# Antibody substitutions against an HxlR-family regulator

The target is a bacterial transcriptional regulator of the HxlR family: MPTKEVCCPVEVTLKIIGGRWKVLIIHHLLNGTMRFNELQRSLTGITHRTLSRQLREMEMHQLIVRNNFNEIPPRVEYSLSPLGHSLKTILLSMDEWGRKYSAVAK

The starting binder is an antibody Fv: VH: QVQLVQSGAEVKKPGSSVKVSCKASGGTFSYLVIHWVRQAPGQGLEYLGYINVVVDLTNYNEKFKGRVTITADKSTSTAYMELSSLRSEDTAVYYCARSLPPSIDSYLDYWGQGTMVTVSS VL: DVVMTQSPLSLPVTLGQPASISCRSSQSPTGNEGNAFFYWFQQRPGQSPRRLIYKASERASGVPDRFSGSGSGTDFTLKISRVEAEDVGVYYCMQVGVFTLTFGQGTKLEIK

This is the structural model for those sequences.
Amino acid sequence: MPTKEVCCPVEVTLKIIGGRWKVLIIHHLLNGTMRFNELQRSLTGITHRTLSRQLREMEMHQLIVRNNFNEIPPRVEYSLSPLGHSLKTILLSMDEWGRKYSAVAK
Amino acid sequence: QVQLVQSGAEVKKPGSSVKVSCKASGGTFSYLVIHWVRQAPGQGLEYLGYINVVVDLTNYNEKFKGRVTITADKSTSTAYMELSSLRSEDTAVYYCARSLPPSIDSYLDYWGQGTMVTVSS
Amino acid sequence: DVVMTQSPLSLPVTLGQPASISCRSSQSPTGNEGNAFFYWFQQRPGQSPRRLIYKASERASGVPDRFSGSGSGTDFTLKISRVEAEDVGVYYCMQVGVFTLTFGQGTKLEIK
Repeated sequence: MPTKEVCCPVEVTLKIIGGRWKVLIIHHLLNGTMRFNELQRSLTGITHRTLSRQLREMEMHQLIVRNNFNEIPPRVEYSLSPLGHSLKTILLSMDEWGRKYSAVAK
Repeated sequence: QVQLVQSGAEVKKPGSSVKVSCKASGGTFSYLVIHWVRQAPGQGLEYLGYINVVVDLTNYNEKFKGRVTITADKSTSTAYMELSSLRSEDTAVYYCARSLPPSIDSYLDYWGQGTMVTVSS
Repeated sequence: DVVMTQSPLSLPVTLGQPASISCRSSQSPTGNEGNAFFYWFQQRPGQSPRRLIYKASERASGVPDRFSGSGSGTDFTLKISRVEAEDVGVYYCMQVGVFTLTFGQGTKLEIK
């Protein structure tokens, strides 16, 4: 079978973390583990359905892990995997760039 | 019940290639990450790389970059590891093992039985 | 590159006595606080590896309670409270990295 060439490695990154919400979710999880409702409250305007989809996609891309503690009642938390943590410097660079643009636009 | 069944032993000449299969059953193959690990006789475990079947992405241990190719066939629930330009030091038992992406609990929780690959002239 | 260093590499033990295996990682396997991407495996003679411990301290299903894992940061320990004959084999620590999994060298446990 033919192998599909990846022209620009940044396209791989965008495929994995692209969109409105994934970068913001990673940003919050850099500060520690969070439950679903905590994440939803921290992401203004996200619906339950959209957050659920985003988290599932990020789990499949190995960016986050879901911890289901065997407690009664059940406790489920989300945290970054080692792969997810490796995106920290990218997120900080995006944040710095955005702050500079916003400061100029004011 | 999760099970990983690998292809049978192989004897290969130096410079050739080998392709080992790993068939998964007892779960949904399209949700798996399949890892490949080898063990030379009397030696420890050495990681080769993985395929994330969910998103069709691979990564390889840099030591084997350019010689290893890991693929998956969802229609047969089978992952493959191909090692090219074989040398005598590639003689080893080759294992597949799985993880489930959403769970820290699942890393390498099930292993195949291993496939002996012998490289000799 | 992450380096995982086990000690000892050879561990002769008298039946019924405790055993302890150390593993030091060159980089912490812990991601967010409280989540250790650190694992222990047992390989009995002639068999595939079997996972014993996940998350540094959690026993996998079917693993006897004489096995325990502990540690944090870069230093981790597997203990067997009373060694039994079936515990003979090689024990490996493992860390999940960004793109790879890294195993320690292995510790061969034998009955003396």

Binder residues carry H: for the heavy chain or L: for the light chain, while target residues have no prefix. Numbering is sequential along each chain. Every structure here is modelled, and every binding outcome is a prediction drawn from it rather than a measurement.

In the starting complex, the heavy-chain loops gather around target E59, M60, H61 and Q62, also reaching I16 and the strand residues V65 and R66. The light chain shares V65 and covers much of the stretch from S79 to S86, along with L29, G32 and N67. Each mutant is compared with its parent, the best design so far.

## H:I104L and L:E33Y

Q: H:I104 in CDR-H3 rests against V65, and L:E33 in CDR-L1 grazes T33. What happens when they become leucine and tyrosine?

A: The mutant comes out about level in the prediction, so the parent stays. Leucine keeps the V65 contact, while tyrosine lies against L80 and H85 and hydrogen-bonds to the latter. Losses elsewhere may offset this, as H:P102 leaves M60 and L:N32 leaves G32 and S79.

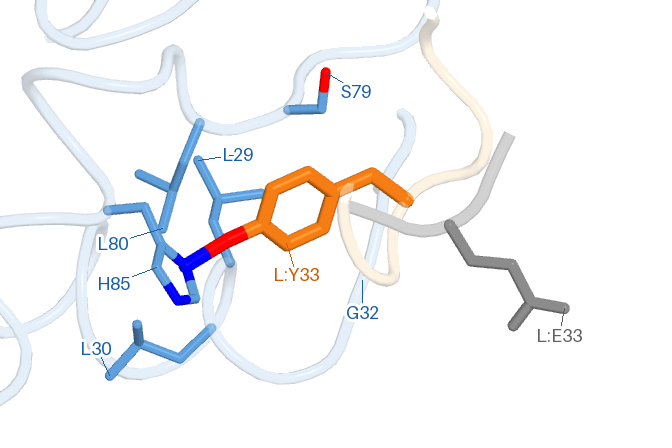
L:E33Y, with the old side chain gray, the new one orange, and target residues including L80 and H85 blue. In every panel, a dashed line is a polar contact in that particular model; the discussion ignores those that don't recur across predictions.

## H:I104F

Q: Does a phenylalanine at H:104 suit V65 better than the isoleucine touching it?

A: By the model, binding is about as likely as before, and the parent is kept. The ring reaches both V65 and N67, but the same H:P102 and L:N32 contacts disappear. Extra bulk seems to bring no net benefit.

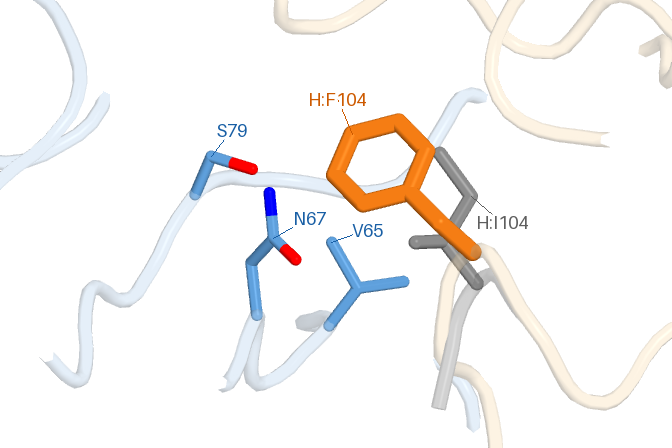
H:I104F with target V65, N67 and S79.

## H:S103R and H:I104V

Q: H:S103 brushes R66, beside H:I104 on V65. How do arginine and valine fare in their places?

A: The prediction hardly moves, and neither is adopted. Valine still meets V65, but arginine finds no lasting partner, which may explain why its charge matters little. L:N32 loses G32 and S79, and L:N35 loses its hydrogen bond to N67.

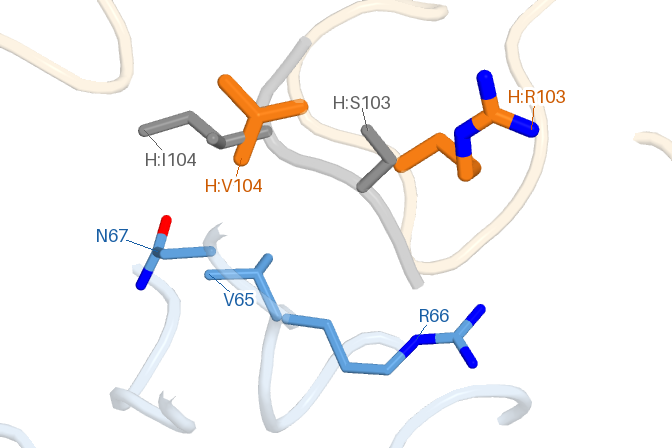
H:S103R and H:I104V with target V65, R66 and N67.

## H:Y50F and L:G97A

Q: H:Y50 in CDR-H2 lightly contacts Q62, as L:G97 in CDR-L3 does P82. What follows from removing the tyrosine's hydroxyl and giving the glycine a methyl group?

A: This mutant is far less likely to bind, by the model, and is dropped. It has no reliable placement on the target. Alanine might crowd P82 or distort the loop, but this pair alone cannot separate the two effects.

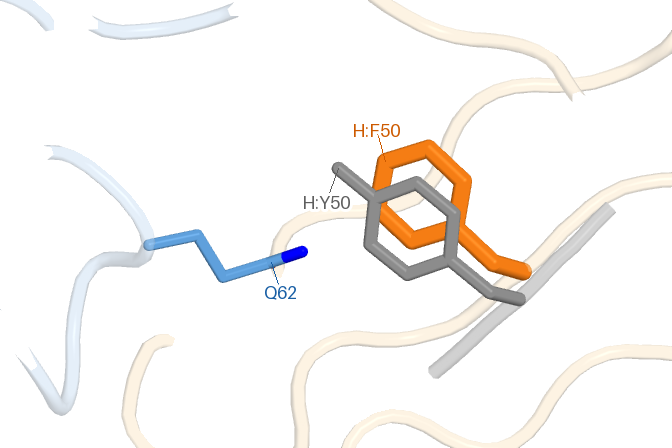
H:Y50F with target Q62.

## H:Y107R

Q: H:Y107 in CDR-H3 only skims Q62. What does arginine do there?

A: It comes out behind in the prediction, and tyrosine stays. The modelled complex is too uncertain for contacts to explain why. Perhaps the ring supports the loop's shape in a way that a flexible, charged side chain cannot.

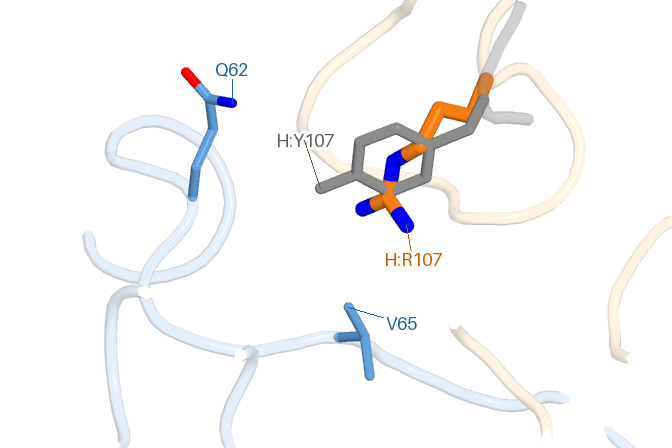
H:Y107R with target Q62 and V65.

## H:Y107L

Q: What if the same tyrosine at the edge of Q62 becomes an uncharged leucine?

A: The model again finds binding less likely, so the parent stands. No dependable arrangement emerges. Since both a charged and a nonpolar replacement fall behind, losing the tyrosine itself is the likelier cause.

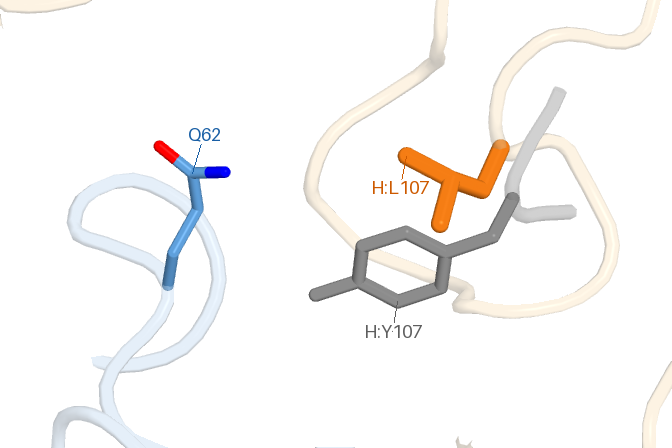
H:Y107L with target Q62.

## H:N52E

Q: H:N52 in CDR-H2 hydrogen-bonds to Q62 and to the backbone of M60. How does glutamate compare?

A: It falls far behind in the prediction and is discarded, with no trustworthy structure to inspect. Asparagine can both donate and accept hydrogen bonds, whereas the longer, charged glutamate only accepts them. That probably fits this spot poorly.

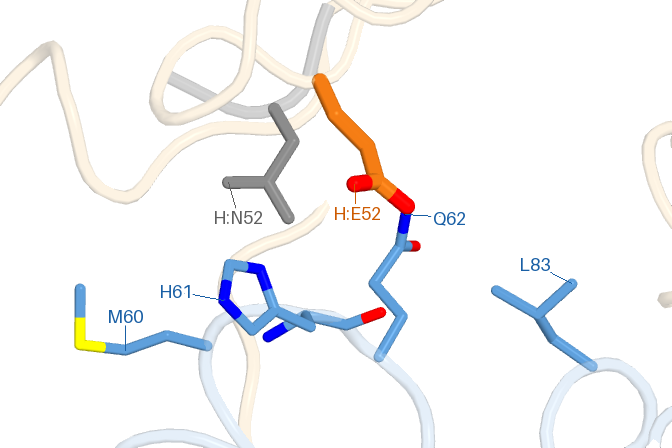
H:N52E with target M60, H61, Q62 and L83.

## H:I104V

Q: What is the effect of shortening H:I104, which sits on V65, to valine with nothing else changed?

A: Predicted binding is essentially unchanged, and the parent remains. Valine holds the V65 contact, though H:V33 leaves Q62 and L:N35 loses its hydrogen bond to S79. The position appears to accept nonpolar side chains of several sizes.

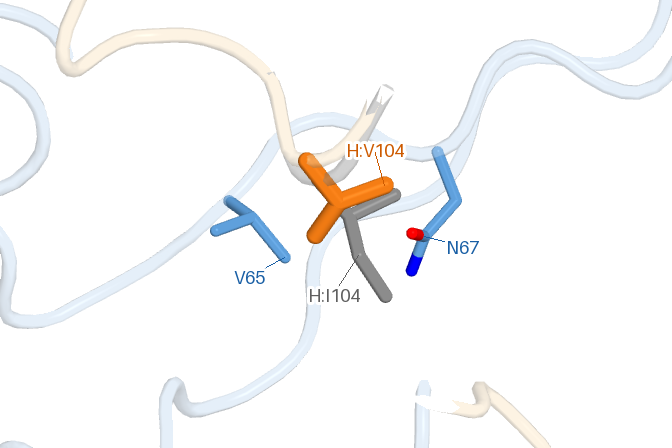
H:I104V with target V65 and N67.

## L:N32I and L:F99L

Q: L:N32 in CDR-L1 hydrogen-bonds to H85 and the L29 backbone and touches G32 and S79, while L:F99 in CDR-L3 lies against L83. How do isoleucine and leucine perform there?

A: By the model, the pair makes binding much less likely, and it is set aside. The new contacts cannot be read reliably. Isoleucine offers no side-chain hydrogen bonds and leucine has less surface than phenylalanine, so either could be responsible.

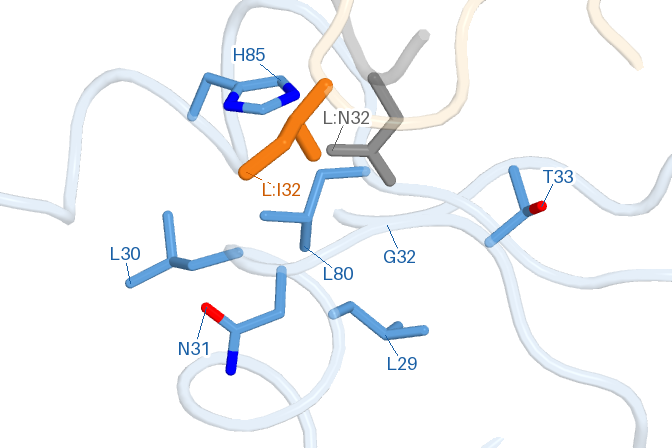
L:N32I, overlaid on the parent's pose, with target residues including L29, G32 and H85.

## H:P102I and L:G31E

Q: H:P102 in CDR-H3 contacts E59 and M60 and shares a backbone hydrogen bond with R66. L:G31 in CDR-L1 just reaches H85. What happens with isoleucine and glutamate, respectively?

A: The mutant comes out far behind in the prediction and is not kept. Its position on the target is uncertain. A branched side chain may crowd the E59 region, or glutamate may be unsuitable near H85.

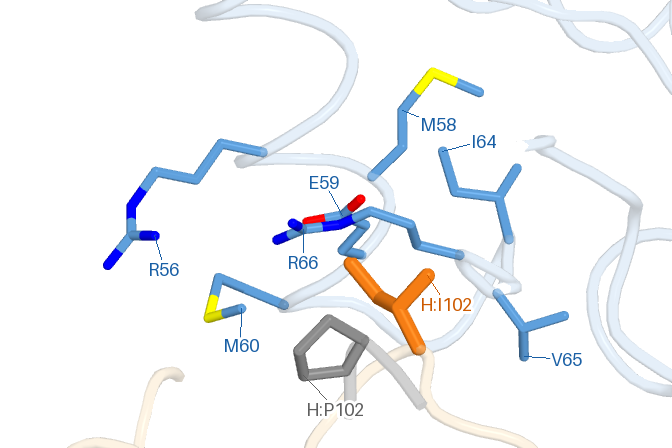
H:P102I, overlaid on the parent's pose, with target residues including E59, M60 and R66.

## L:G31Y

Q: L:G31 has no side chain and only a glancing contact with H85. What does tyrosine do in its place?

A: The mutant is far more likely to bind, by the model, and becomes the parent. Tyrosine settles against P82 and H85, while L:N32 gives up its S79 contact and its hydrogen bonds to H85. Proline and histidine rings both make good partners for an aromatic side chain, and this packing plausibly outweighs the lost bonds.

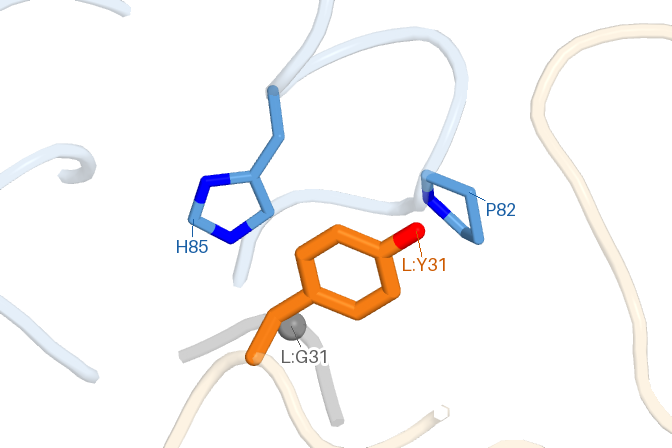
L:G31Y with target P82 and H85.

## H:I104L and L:N32S

Q: In this parent, H:I104 still meets V65 and L:N32 rests on T33. Do leucine and serine change the outlook?

A: The prediction is roughly a tie, so neither is carried forward. Leucine stays on V65, and serine only brushes T33 and S79. H:P102 gains contact with V65 as H:V55 loses M60. With L:Y31 present, a smaller polar residue seems adequate at L:32.

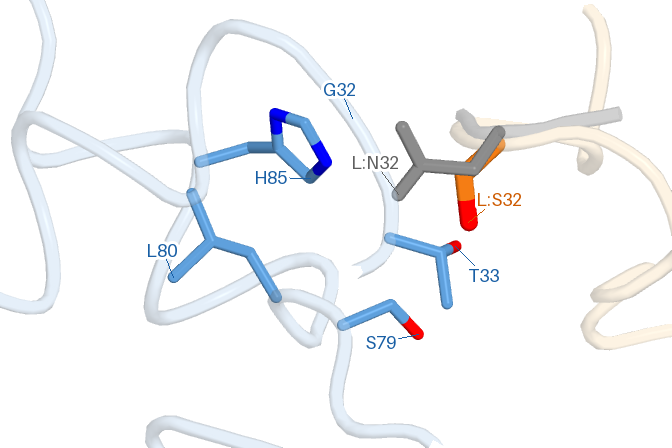
L:N32S with target residues including T33, S79 and H85.

## L:V98N and L:F99R

Q: In CDR-L3, L:V98 touches L83 and S86, and L:F99 also meets L83. What comes of substituting asparagine and arginine?

A: The prediction puts this mutant far behind, and the parent is retained. The model settles on no clear complex. Both nonpolar partners of L83 turn polar at once, which probably leaves that leucine poorly covered, though neither substitution is tested alone.

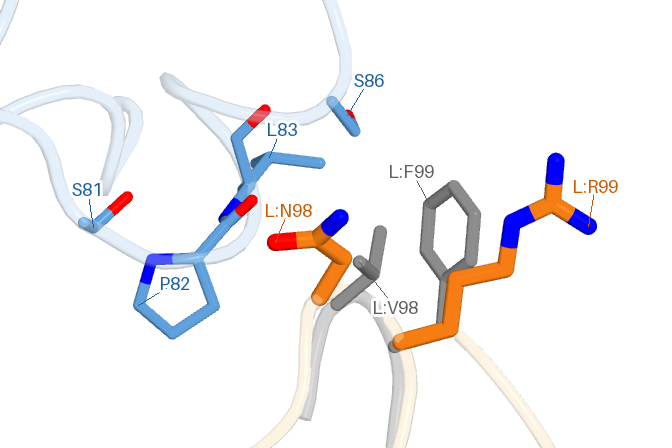
L:V98N and L:F99R, overlaid on the parent's pose, with target S81, P82, L83 and S86.

## L:F37W and L:V98D

Q: L:F37 in CDR-L1 lies across V65, S81 and P82, and L:V98 across L83 and S86. How do tryptophan and aspartate fare?

A: Together they come out ahead in the prediction, and both enter the parent. Tryptophan keeps the same partners, while aspartate retains only S86. L:N32 trades its T33 contact for a hydrogen bond to the L30 backbone, H:N52 loses its bond to Q62, and H:I104 leaves V65. The larger ring may fill its patch better, and aspartate may suit the polar S86, but the credit cannot be divided.

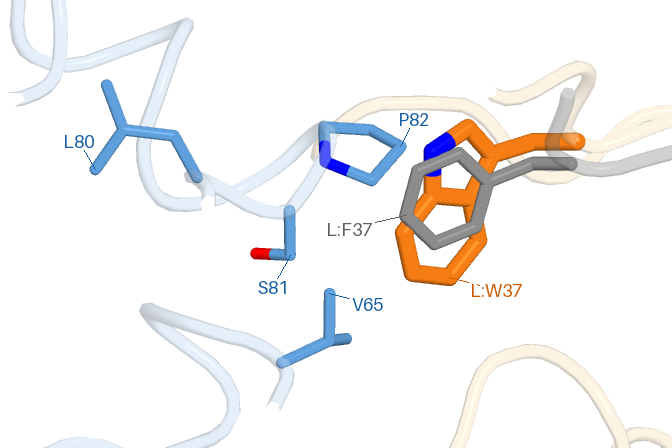
L:F37W with target V65, L80, S81 and P82.

## H:P102G

Q: H:P102 now leans on E59 alone. What happens when this rigid proline becomes glycine?

A: Binding is more likely, by the model, and this mutant takes over as parent. Glycine forms a backbone-to-backbone hydrogen bond with E59, and H:N52 regains its bond to Q62. Glycine has the backbone NH that proline lacks, plus more freedom to turn, which probably helps the loop fit against the helix.

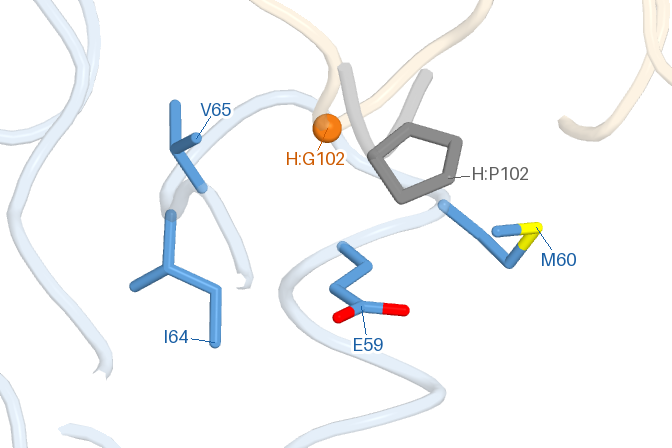
H:P102G with target E59, M60, I64 and V65.

## H:Y50F

Q: H:Y50 still grazes Q62. What does removing its hydroxyl do on its own?

A: Mutant and parent finish about even in the prediction, so tyrosine stays. Phenylalanine makes the same faint contact, and H:N52 adds packing against Q62. The hydroxyl looks dispensable, which points to L:G97A in the earlier pair, although the parent has changed since then.

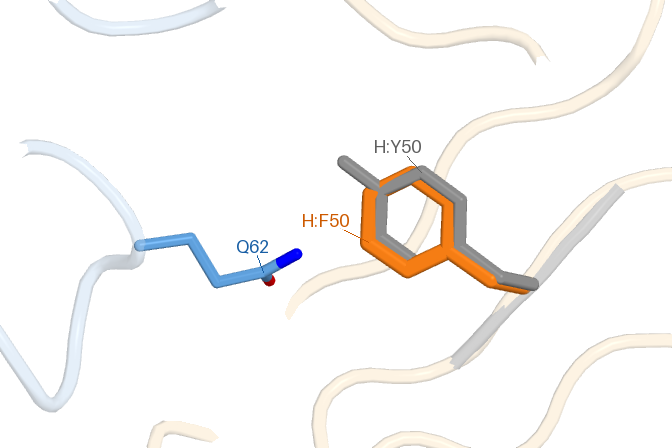
H:Y50F beside target Q62.

## H:V33E and H:G102F

Q: H:V33 in CDR-H1 sits against Q62, and H:G102 bonds to the E59 backbone. What results from glutamate and phenylalanine at these positions?

A: The model rates this mutant far less likely to bind, and the parent holds. No reliable structure is available. As with H:P102I, bulk at H:102 may crowd the helix, but each case includes another substitution, and a charge beside Q62 could also be costly.

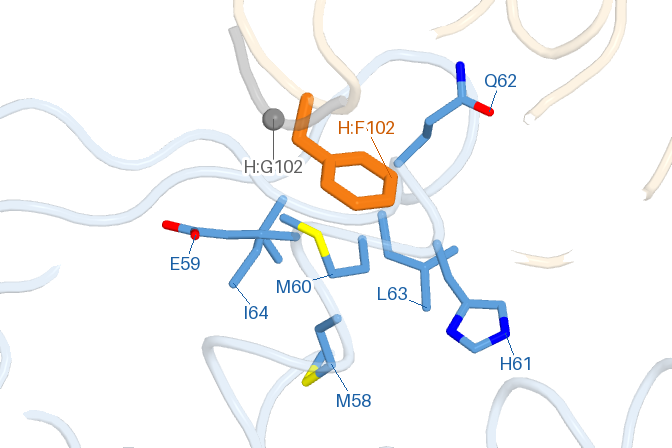
H:G102F, overlaid on the parent's pose, with target residues including E59, M60 and Q62.

## What this target wants from a binder

The best design carries L:G31Y, L:F37W, L:V98D and H:P102G. Its interface is modelled with confidence, and it comes out far ahead of the start in the prediction.

Its sequence is: VH: QVQLVQSGAEVKKPGSSVKVSCKASGGTFSYLVIHWVRQAPGQGLEYLGYINVVVDLTNYNEKFKGRVTITADKSTSTAYMELSSLRSEDTAVYYCARSLPGSIDSYLDYWGQGTMVTVSS VL: DVVMTQSPLSLPVTLGQPASISCRSSQSPTYNEGNAWFYWFQQRPGQSPRRLIYKASERASGVPDRFSGSGSGTDFTLKISRVEAEDVGVYYCMQVGDFTLTFGQGTKLEIK

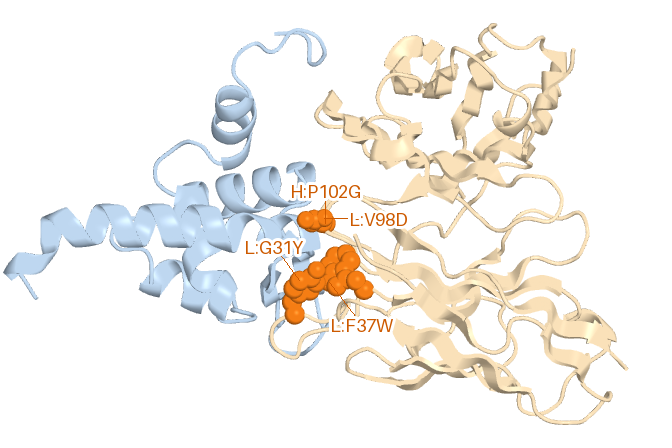
The final complex, with the target pale blue, the binder pale orange, and side chains that differ from the start as orange spheres.

On the light chain, the predictions favor aromatic side chains around the helix at P82. The clearest case is L:Y31 against P82 and H85. L:W37 covers V65, S81 and P82, and L:F99 covers L83. Aspartate at L:98, beside S86, is favored in combination with L:W37.

On the heavy chain, they favor glycine at H:102 for a backbone bond to E59, and asparagine at H:52 for bonds to M60 and Q62. Nonpolar residues complete this side, with H:V54, H:V55 and H:P101 on M60, H:V33 on Q62 and H:L57 on I16. H:104 tolerates various nonpolar side chains, and H:50 accepts tyrosine or phenylalanine.

The predictions argue against glutamate at H:52 and against arginine or leucine in place of H:Y107. Paired substitutions give less certain warnings against bulk at H:102, alanine at L:97, glutamate at H:33 or L:31, L:N32I with L:F99L, and making both L:98 and L:99 polar.